An arginine on a strand of the target, a META domain-containing protein from Dokdonia sp. Hel1_53, lies in the middle of the site where a 112-residue nanobody docks. Its long side chain offers both a hydrocarbon stem to pack against and a charged tip for hydrogen bonds. All structures and effects on binding here are computed estimates, plausible but never measured.

Target: MGPRFAGYFTITQLGDKTLMTNRPTFNIDNQLRRIQGFAGCNTYNAAFTEGGGKLEIVAPLATKKACADGMDIEQKFTEALPKVNAFTIEKNILILFDKERNVLLKAKPTDI

Starting nanobody: EVQLVESGGGLVQAGGSLRLSCVASGITISSSFMAWYRQPPGNERDWVATILDDQTAYADSVKGRFTVSRDNAKNTLYLQMNSLEPEDTATYYCWDFGNKIWGQGTLVTVSS

A model of the two together, with the target as the first chain:
């Protein structure tokens, strides 16, 4: 029985880019099977299904404001969500993978 | 002080329709992520639909049959349920992601 897709995470790497500002977040509620968080500028909410380390993120919705900073990060984050196929959580580091097992993003626990 | 109150549940025959209402007080729903969930007897609470502004998303099991909407003037969220099936029998809950609150639920029973 591996870890459930759950917890509070802040993205530190998106594709090849290390993020220092406007970091997207994952607030993951496994009972509600929902993710919500910051996407770089806007907030978002999405459903997910998971089992055996597989993960599908579906039907994301997001607010539609414009920001001076973070729109490029948000675009890349939003484009990554439908590609997600699997996840791991090891030593509290979340990694999301596409169907070809490429790393899409890495995230650390959100400081509370 | 912040409350969500569901209504409109009842007994209906398969193939029938019902419209559920969720009246909010103490919050303004116009720009919030709002959702309907349902809990079938003896089961966990399942996501049904989410709305943000004019964006909507649906669980596959209800897509094409259910429509979520809202009336901002009445601060009310709706769930129109058409072509009801016995598997739709559940207590339906309104959820606000921003304030993390549930309504009390309204029971829908679909007879075969």
């Amino acid at each position: 029985m591996g870890p459930r897709f759950a917890g509070y995470f802040t993205i530190t790497q998106l594709g090849d880019k290390t993020l220092m500002t406007n970091r997207p977040t994952f607030n993951i509620d496994n009972q509600l099977r929902r993710i919500q968080g910051f996407a770089g500028c806007n907030t978002y909410n999405a459903a997910f299904t998971e089992g055996g380390g597989k993960l599908e993120i579906v039907a994301p919705l997001a607010t539609k404001k414009a920001c001076a900073d973070g729109m490029d990060i948000e675009q890349k984050f939003t484009e990554a969500l439908p590609k997600v196929n699997a996840f791991t959580i090891e030593k509290n580091i979340l990694i999301l993978f596409d169907k070809e097992r490429n790393v899409l993003l890495k995230a650390k626990p959100t400081d509370i | 002080e912040v409350q969500l109150v569901e209504s409109g549940g009842g007994l209906v025959q398969a193939g029938g329709s019902l419209r559920l209402s969720c009246v909010a007080s103490g919050i303004t729903i116009s720009s919030s992520f709002m959702a309907w969930y349902r809990q079938p007897p003896g089961n966990e609470r399942d996501w049904v639909a989410t709305i943000l502004d004019d964006q909507t998303a649906y669980a596959d099991s209800v897509k094409g049959r259910f429509t979520v909407s809202r009336d901002n003037a009445k601060n009310t969220l709706y769930l129109q349920m058409n072509s009801l099936e016995p598997e739709d029998t559940a207590t339906y809950y309104c959820w606000d992601f921003g304030n993390k609150i549930w309504g009390q639920g309204t029971l829908v029973t679909v007879s075969s």

Numbering is sequential along each chain, without an antibody scheme. The arginine is the target's Arg34, and it begins hydrogen-bonded to the binder's Thr50. To one side, the target's Leu32 meets the binder's Tyr37, Trp95 and Trp102. To the other, CDR1 and CDR2 cover the target's Thr43–Asn45 strand and Leu61–Lys64 loop. Each variant is made from the running best and compared with it.

## Variant 1: S32H

S32H is predicted to bind better. Neither serine nor histidine at this CDR1 position keeps a steady hold on the target, so contacts do not explain the gain. The edit joins the running best.

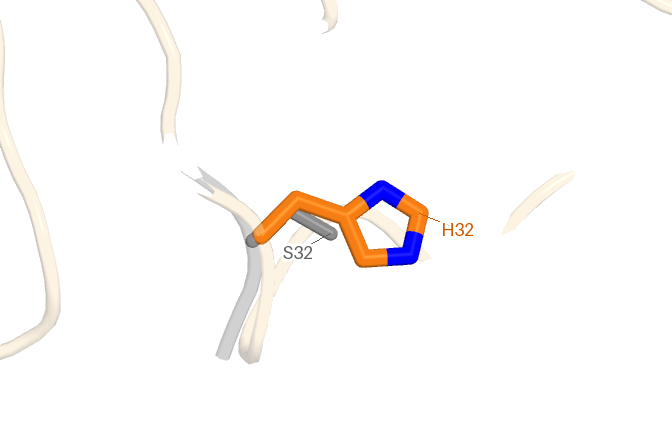
S32H, with no target residue near enough to draw; close-ups show old side chains in gray, new ones in orange and target residues in blue. Dashes in these pictures mark polar contacts in a single prediction; the text counts only contacts that most of the models share.

## Variant 2: T50E

T50E is strongly disfavored by the calculation. Thr50, in CDR2, hydrogen-bonds to the target's Arg34 and rests against its Leu61; the variant has no reliable docking arrangement. Glutamate could in principle pair with arginine, but burying a charge beside leucine may cost more.

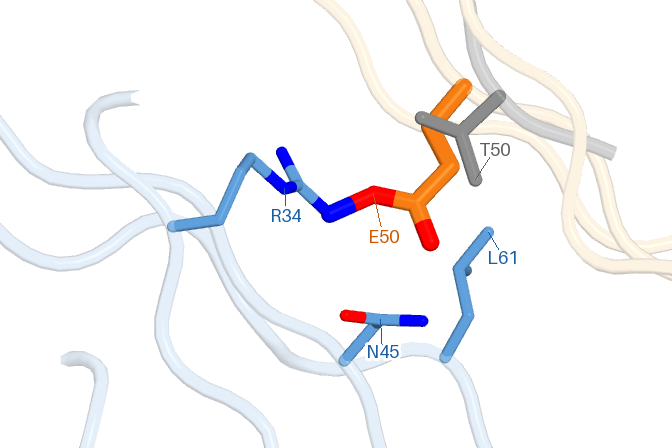
T50E with the target's Arg34, Asn45 and Leu61.

## Variant 3: F33M

F33M is expected to be a much weaker binder. The CDR1 ring of Phe33 lies against the target's Tyr44, Asn45 and Leu61, whereas methionine leaves the binding mode uncertain. A flexible hydrophobic chain is probably a poor substitute for a flat ring here.

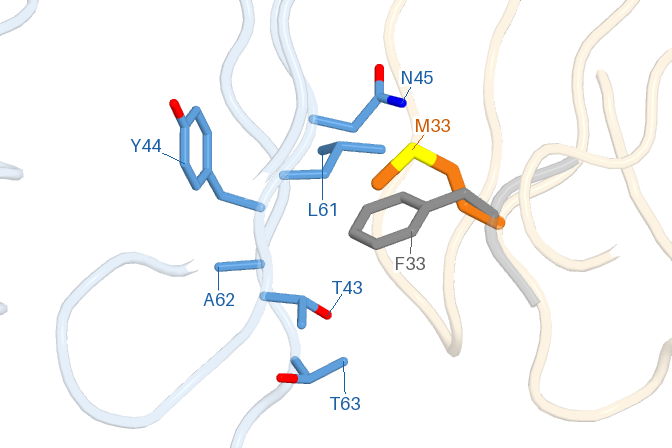
F33M, laid onto the earlier pose, near the target's Tyr44, Asn45 and Leu61.

## Variant 4: F33Q

F33Q is predicted to bind far worse, and no dependable complex emerges. Glutamine is both flexible and polar, so it presumably cannot replace the ring's packing against the target's Leu61 and neighboring strand.

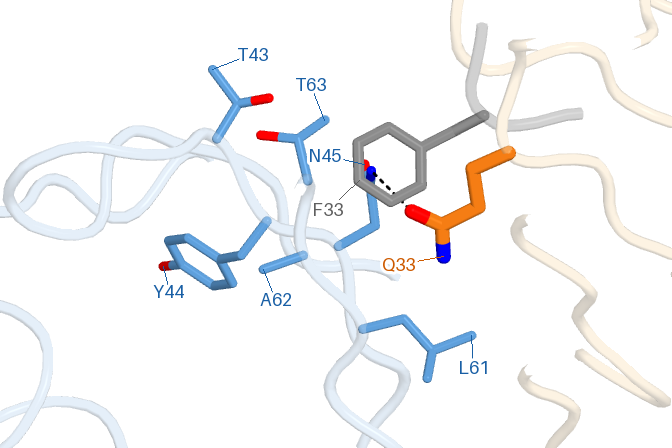
F33Q with the target's Thr43–Asn45 and Leu61–Thr63.

## Variant 5: L52I/D54S/T56I

L52I/D54S/T56I is predicted to be neutral and is not kept. In CDR2, Leu52 packs against the target's Ala62 and Thr63, and isoleucine shifts to Leu61 and Thr63. Position 56 only grazes Leu61 either way. Asp54 pairs with the target's Lys64 in the starting design, but has no steady partner in the running best, nor does serine.

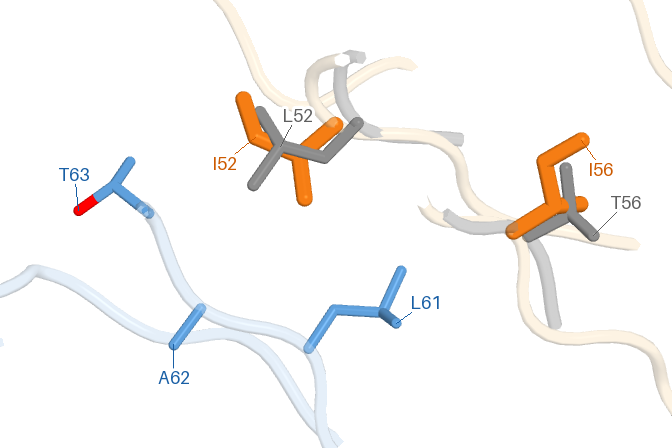
L52I/T56I beside the target's Leu61, Ala62 and Thr63.

## Variant 6: D54L/A57S/F97L

D54L/A57S/F97L is expected to reduce affinity sharply, and the nanobody cannot be placed with confidence. Beforehand, Ala57 in CDR2 touches the target's Leu61, while Phe97 in CDR3 covers its Arg34, Gln36 and Asn45. Disturbing either could matter, but the edits cannot be separated.

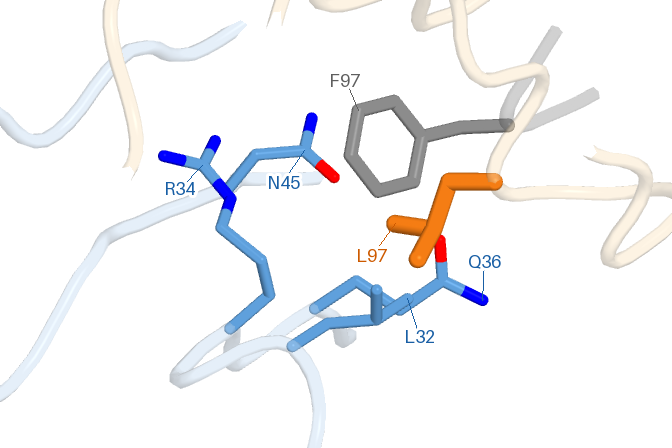
F97L with the target's Leu32, Arg34, Gln36 and Asn45.

## Variant 7: T50H

T50H is predicted to be highly deleterious. Threonine's contacts with the target's Arg34 and Leu61 give way to an unsettled complex. Together with glutamate, histidine suggests that this spot dislikes larger polar side chains.

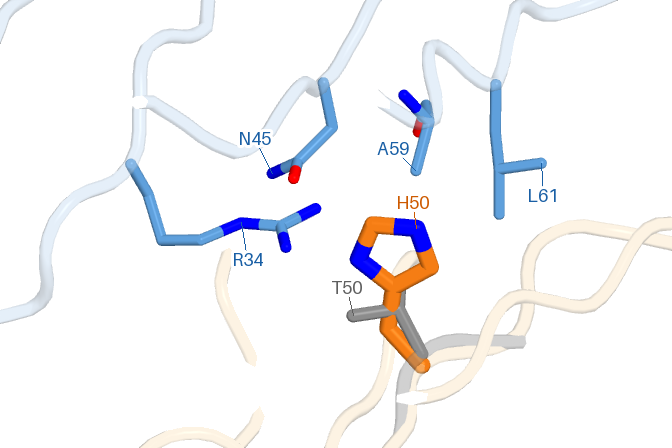
T50H, overlaid on the earlier pose, with the target's Arg34, Asn45 and Leu61.

## Variant 8: F33N/L52V/D54S

F33N/L52V/D54S is heavily disfavored by the calculation, which finds no convincing placement. It removes the Phe33 ring and shortens the side chain resting on the target's Ala62 and Thr63. Earlier single edits make the ring the leading suspect, without proving it responsible.

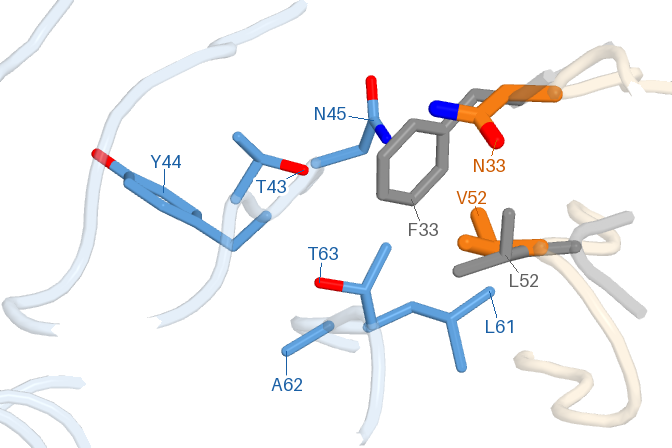
F33N/L52V facing the target's Thr43–Asn45 and Leu61–Thr63.

## Variant 9: F33E/I51F/T56I

F33E/I51F/T56I is expected to be a far weaker binder, with its docking unresolved. The binder's Ile51 and Thr56 merely brush the target's Leu61, whereas Phe33 packs against it. A charge replacing that ring is a plausible cause, though added bulk at position 51 may contribute.

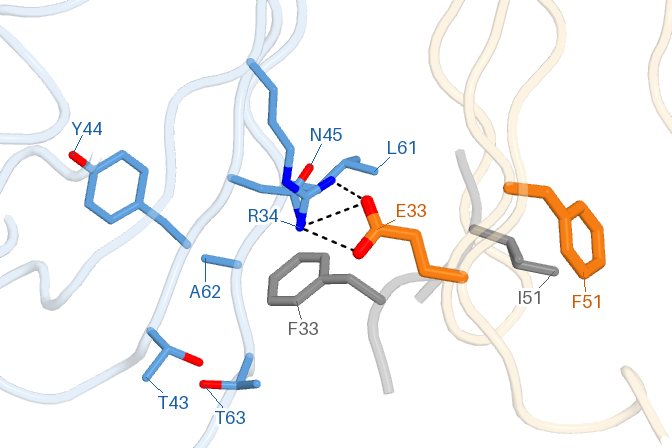
F33E/I51F near the target's Arg34, Tyr44, Asn45 and Leu61.

## Variant 10: F33W

F33W is predicted to bind much worse, again without a trustworthy pose. Aromatic character alone is therefore not enough. The fused rings of tryptophan may be too wide for the space by the target's Tyr44, Asn45 and Leu61.

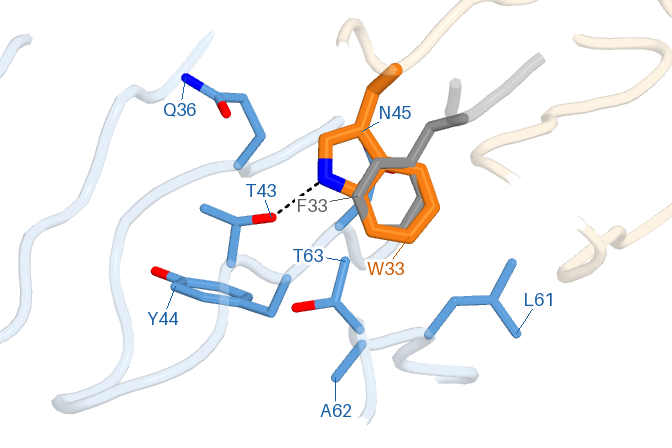
F33W with the target's Gln36, Thr43–Asn45 and Leu61–Thr63.

## Variant 11: D54E

D54E is expected to leave affinity about unchanged and is not carried forward. Glutamate extends the reach of the negative charge, yet like aspartate it forms no lasting contact with the target.

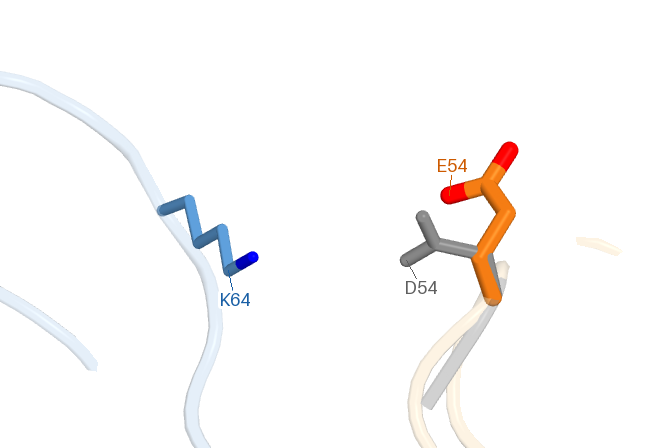
D54E and the target's Lys64.

## Variant 12: Q55R

Q55R is predicted to bind worse. Gln55, in CDR2, packs against the target's Leu61 and Lys64 and hydrogen-bonds to the Ala62 backbone. Arginine keeps that bond and the Lys64 packing, but loses Leu61 and brings a positive charge close to the lysine. Repulsion and lost packing probably both count against it.

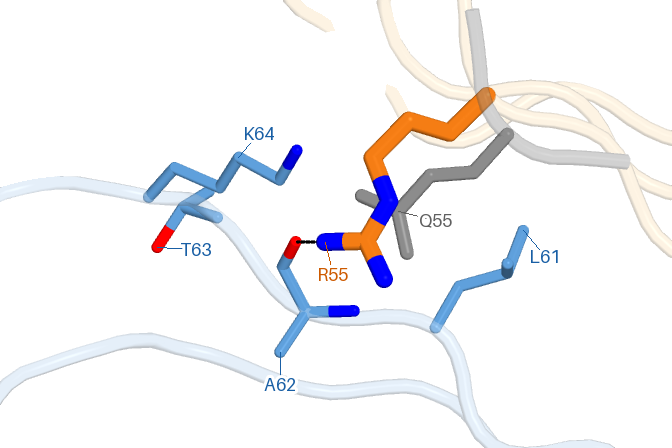
Q55R beside the target's Leu61–Lys64 loop.

## Variant 13: W95I

W95I is expected to enhance affinity greatly. Trp95, in CDR3, packs against the target's Leu32, which isoleucine only skims. Meanwhile the binder's framework Tyr37 gains a hydrogen bond to the target's Arg34. Removing the large ring may let neighboring residues settle more favorably. The edit is carried forward.

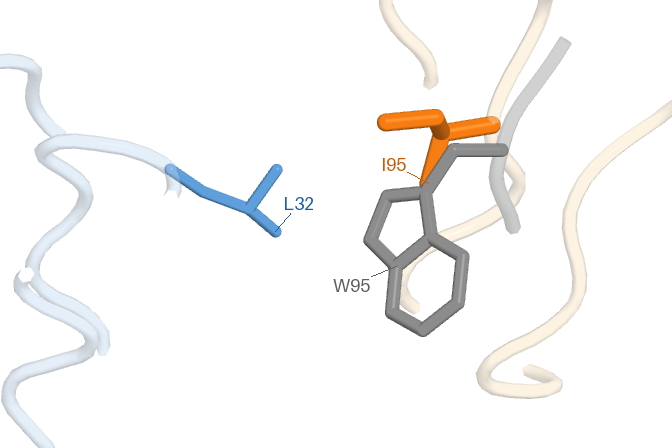
W95I and the target's Leu32.

## Variant 14: F33V/T50A/F97Y

F33V/T50A/F97Y is predicted to be severely deleterious, and no clear binding mode remains. Phe33 now spans the target's Thr43–Asn45, Leu61 and Ala62, a surface valine could hardly cover. Alanine removes the hydroxyl that bonds to the target's Arg34, while tyrosine adds one to the ring packing there. Blame cannot be assigned to one edit.

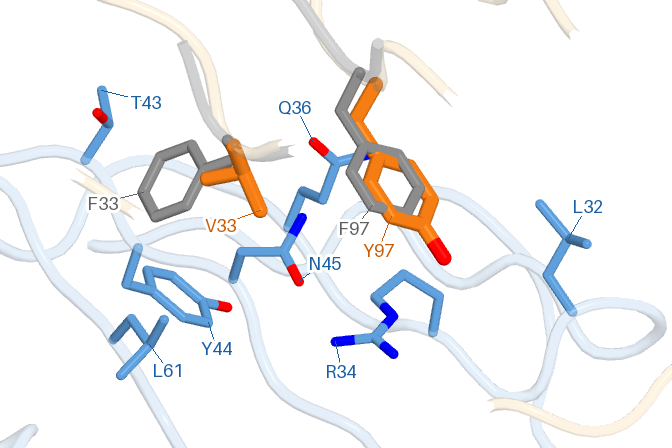
F33V/F97Y, placed on the earlier pose, with the target's Arg34, Gln36, Asn45 and Leu61.

## Variant 15: F33Y/T50L/T56S

F33Y/T50L/T56S is expected to be a stronger binder. Tyr33 retains most of the ring's packing and adds hydrogen bonds to the target's Thr43 and to the backbone of Thr43 and Tyr44. Leu50 gives up the bond to Arg34 and packs against the target's Asn45 and Leu61, so that bond is apparently dispensable here. Ser56, like threonine, hardly reaches Leu61.

Elsewhere, the binder's Ala57 regains its packing on Leu61, and Phe97 loses Asn45. Tyr33 and Leu50 both offer plausible explanations, but neither is tested alone. All three edits enter the running best.

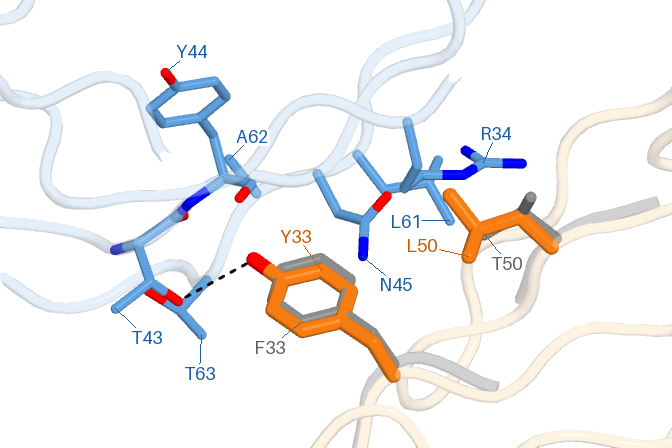
F33Y/T50L with the target's Arg34, Thr43–Asn45 and Leu61.

## Variant 16: I95F

I95F is predicted to bind far worse. Ile95 by now packs against the target's Leu32, while phenylalanine yields no credible pose. Both aromatics trail isoleucine, suggesting a preference for a compact aliphatic shape, though size cannot explain why the larger tryptophan docks in earlier designs.

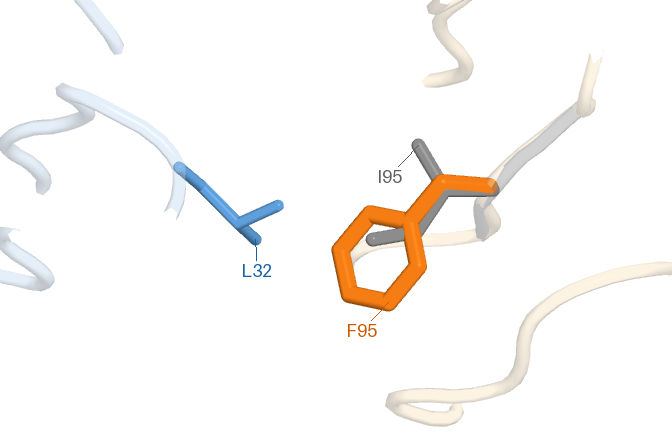
I95F, superimposed on the earlier pose, beside the target's Leu32.

## Variant 17: Y33Q

Y33Q is expected to reduce affinity drastically, leaving the complex ill-defined. Glutamine can hydrogen-bond, but it lacks the ring that presumably holds tyrosine's hydroxyl at the target's Thr43 and Tyr44 while covering Leu61.

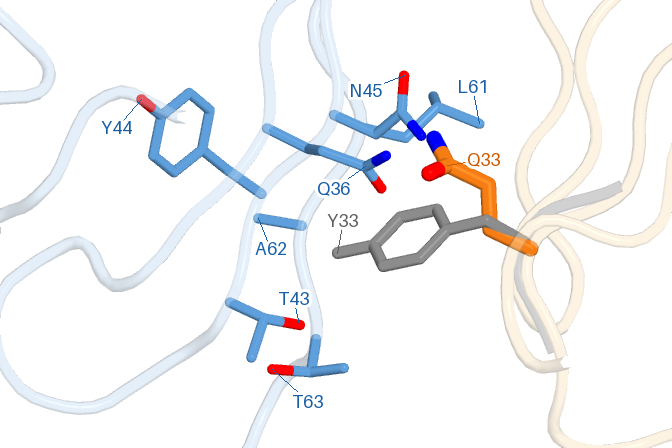
Y33Q, set onto the earlier pose, near the target's Thr43–Asn45 and Leu61.

## Variant 18: A57D

A57D is strongly disfavored by the calculation. Ala57 nestles against the target's Leu61, but aspartate makes only glancing contact with Ala59 and Leu61. The binder's framework Trp47 also shifts from Ala59 to Arg34. A carboxylate probably sits badly on this nonpolar patch.

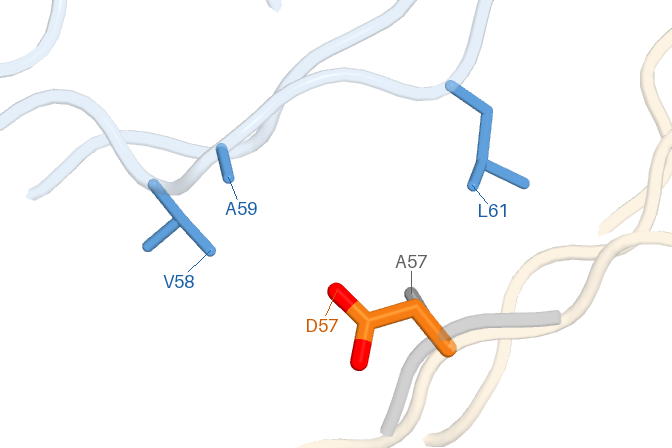
A57D with the target's Val58, Ala59 and Leu61.

## Variant 19: D54E

D54E is predicted to be highly deleterious in this background, although neutral in variant 11. Neither side chain contacts the target steadily, so the contacts leave the drop unexplained. A neutral prediction need not transfer between designs.

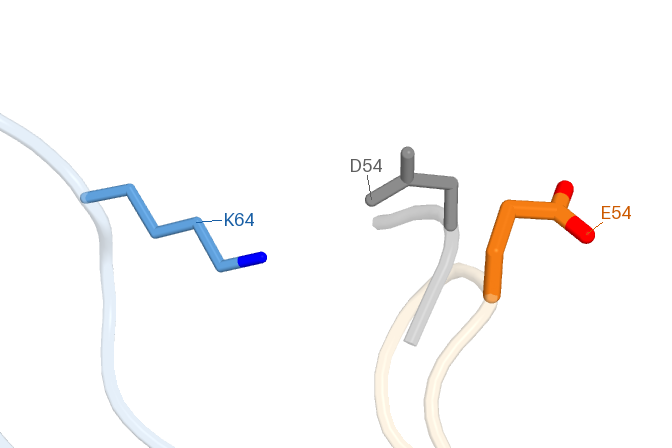
D54E shown with the target's Lys64.

## What the target wants

The overall best is variant 15, which carries S32H/F33Y/T50L/T56S/W95I. It is predicted to bind far better than the start, with a confidently modelled interface.

Final nanobody: EVQLVESGGGLVQAGGSLRLSCVASGITISSHYMAWYRQPPGNERDWVALILDDQSAYADSVKGRFTVSRDNAKNTLYLQMNSLEPEDTATYYCIDFGNKIWGQGTLVTVSS

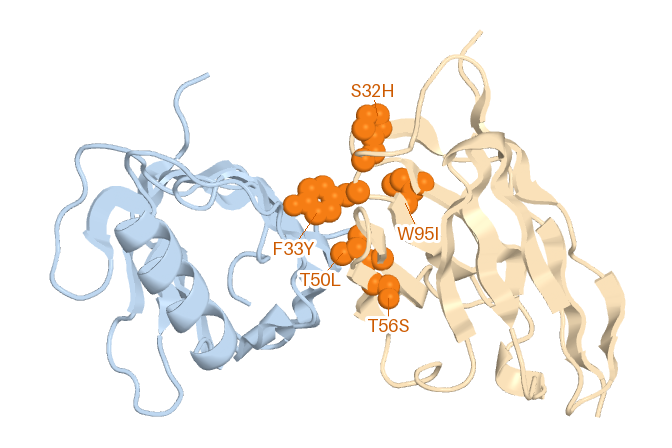
The final complex, with the target pale blue, the binder pale orange and side chains that differ from the start as orange spheres.

The predictions favor a single six-membered aromatic ring at binder position 33, with tyrosine in the best design bonding to the target's strand. Around the target's Leu61 loop they favor nonpolar side chains at 50 and 52, small Ala57 and uncharged Gln55. Beside its Leu32 they favor compact Ile95. His32 is also preferred, and Asp54 is best retained, both for unclear reasons.

Phe97 covers the target's Arg34, and the unedited framework completes the modelled interface: Tyr37 bonds to Arg34 and the Leu32 backbone, Trp102 meets Leu32, Trp47 covers Ala47 and Ala59, and Glu44 forms a salt bridge with Arg33.

The predictions argue against nonaromatic residues or tryptophan at binder position 33, larger polar residues at 50, positive charge at 55, negative charge at 57 and aromatic rings at 95.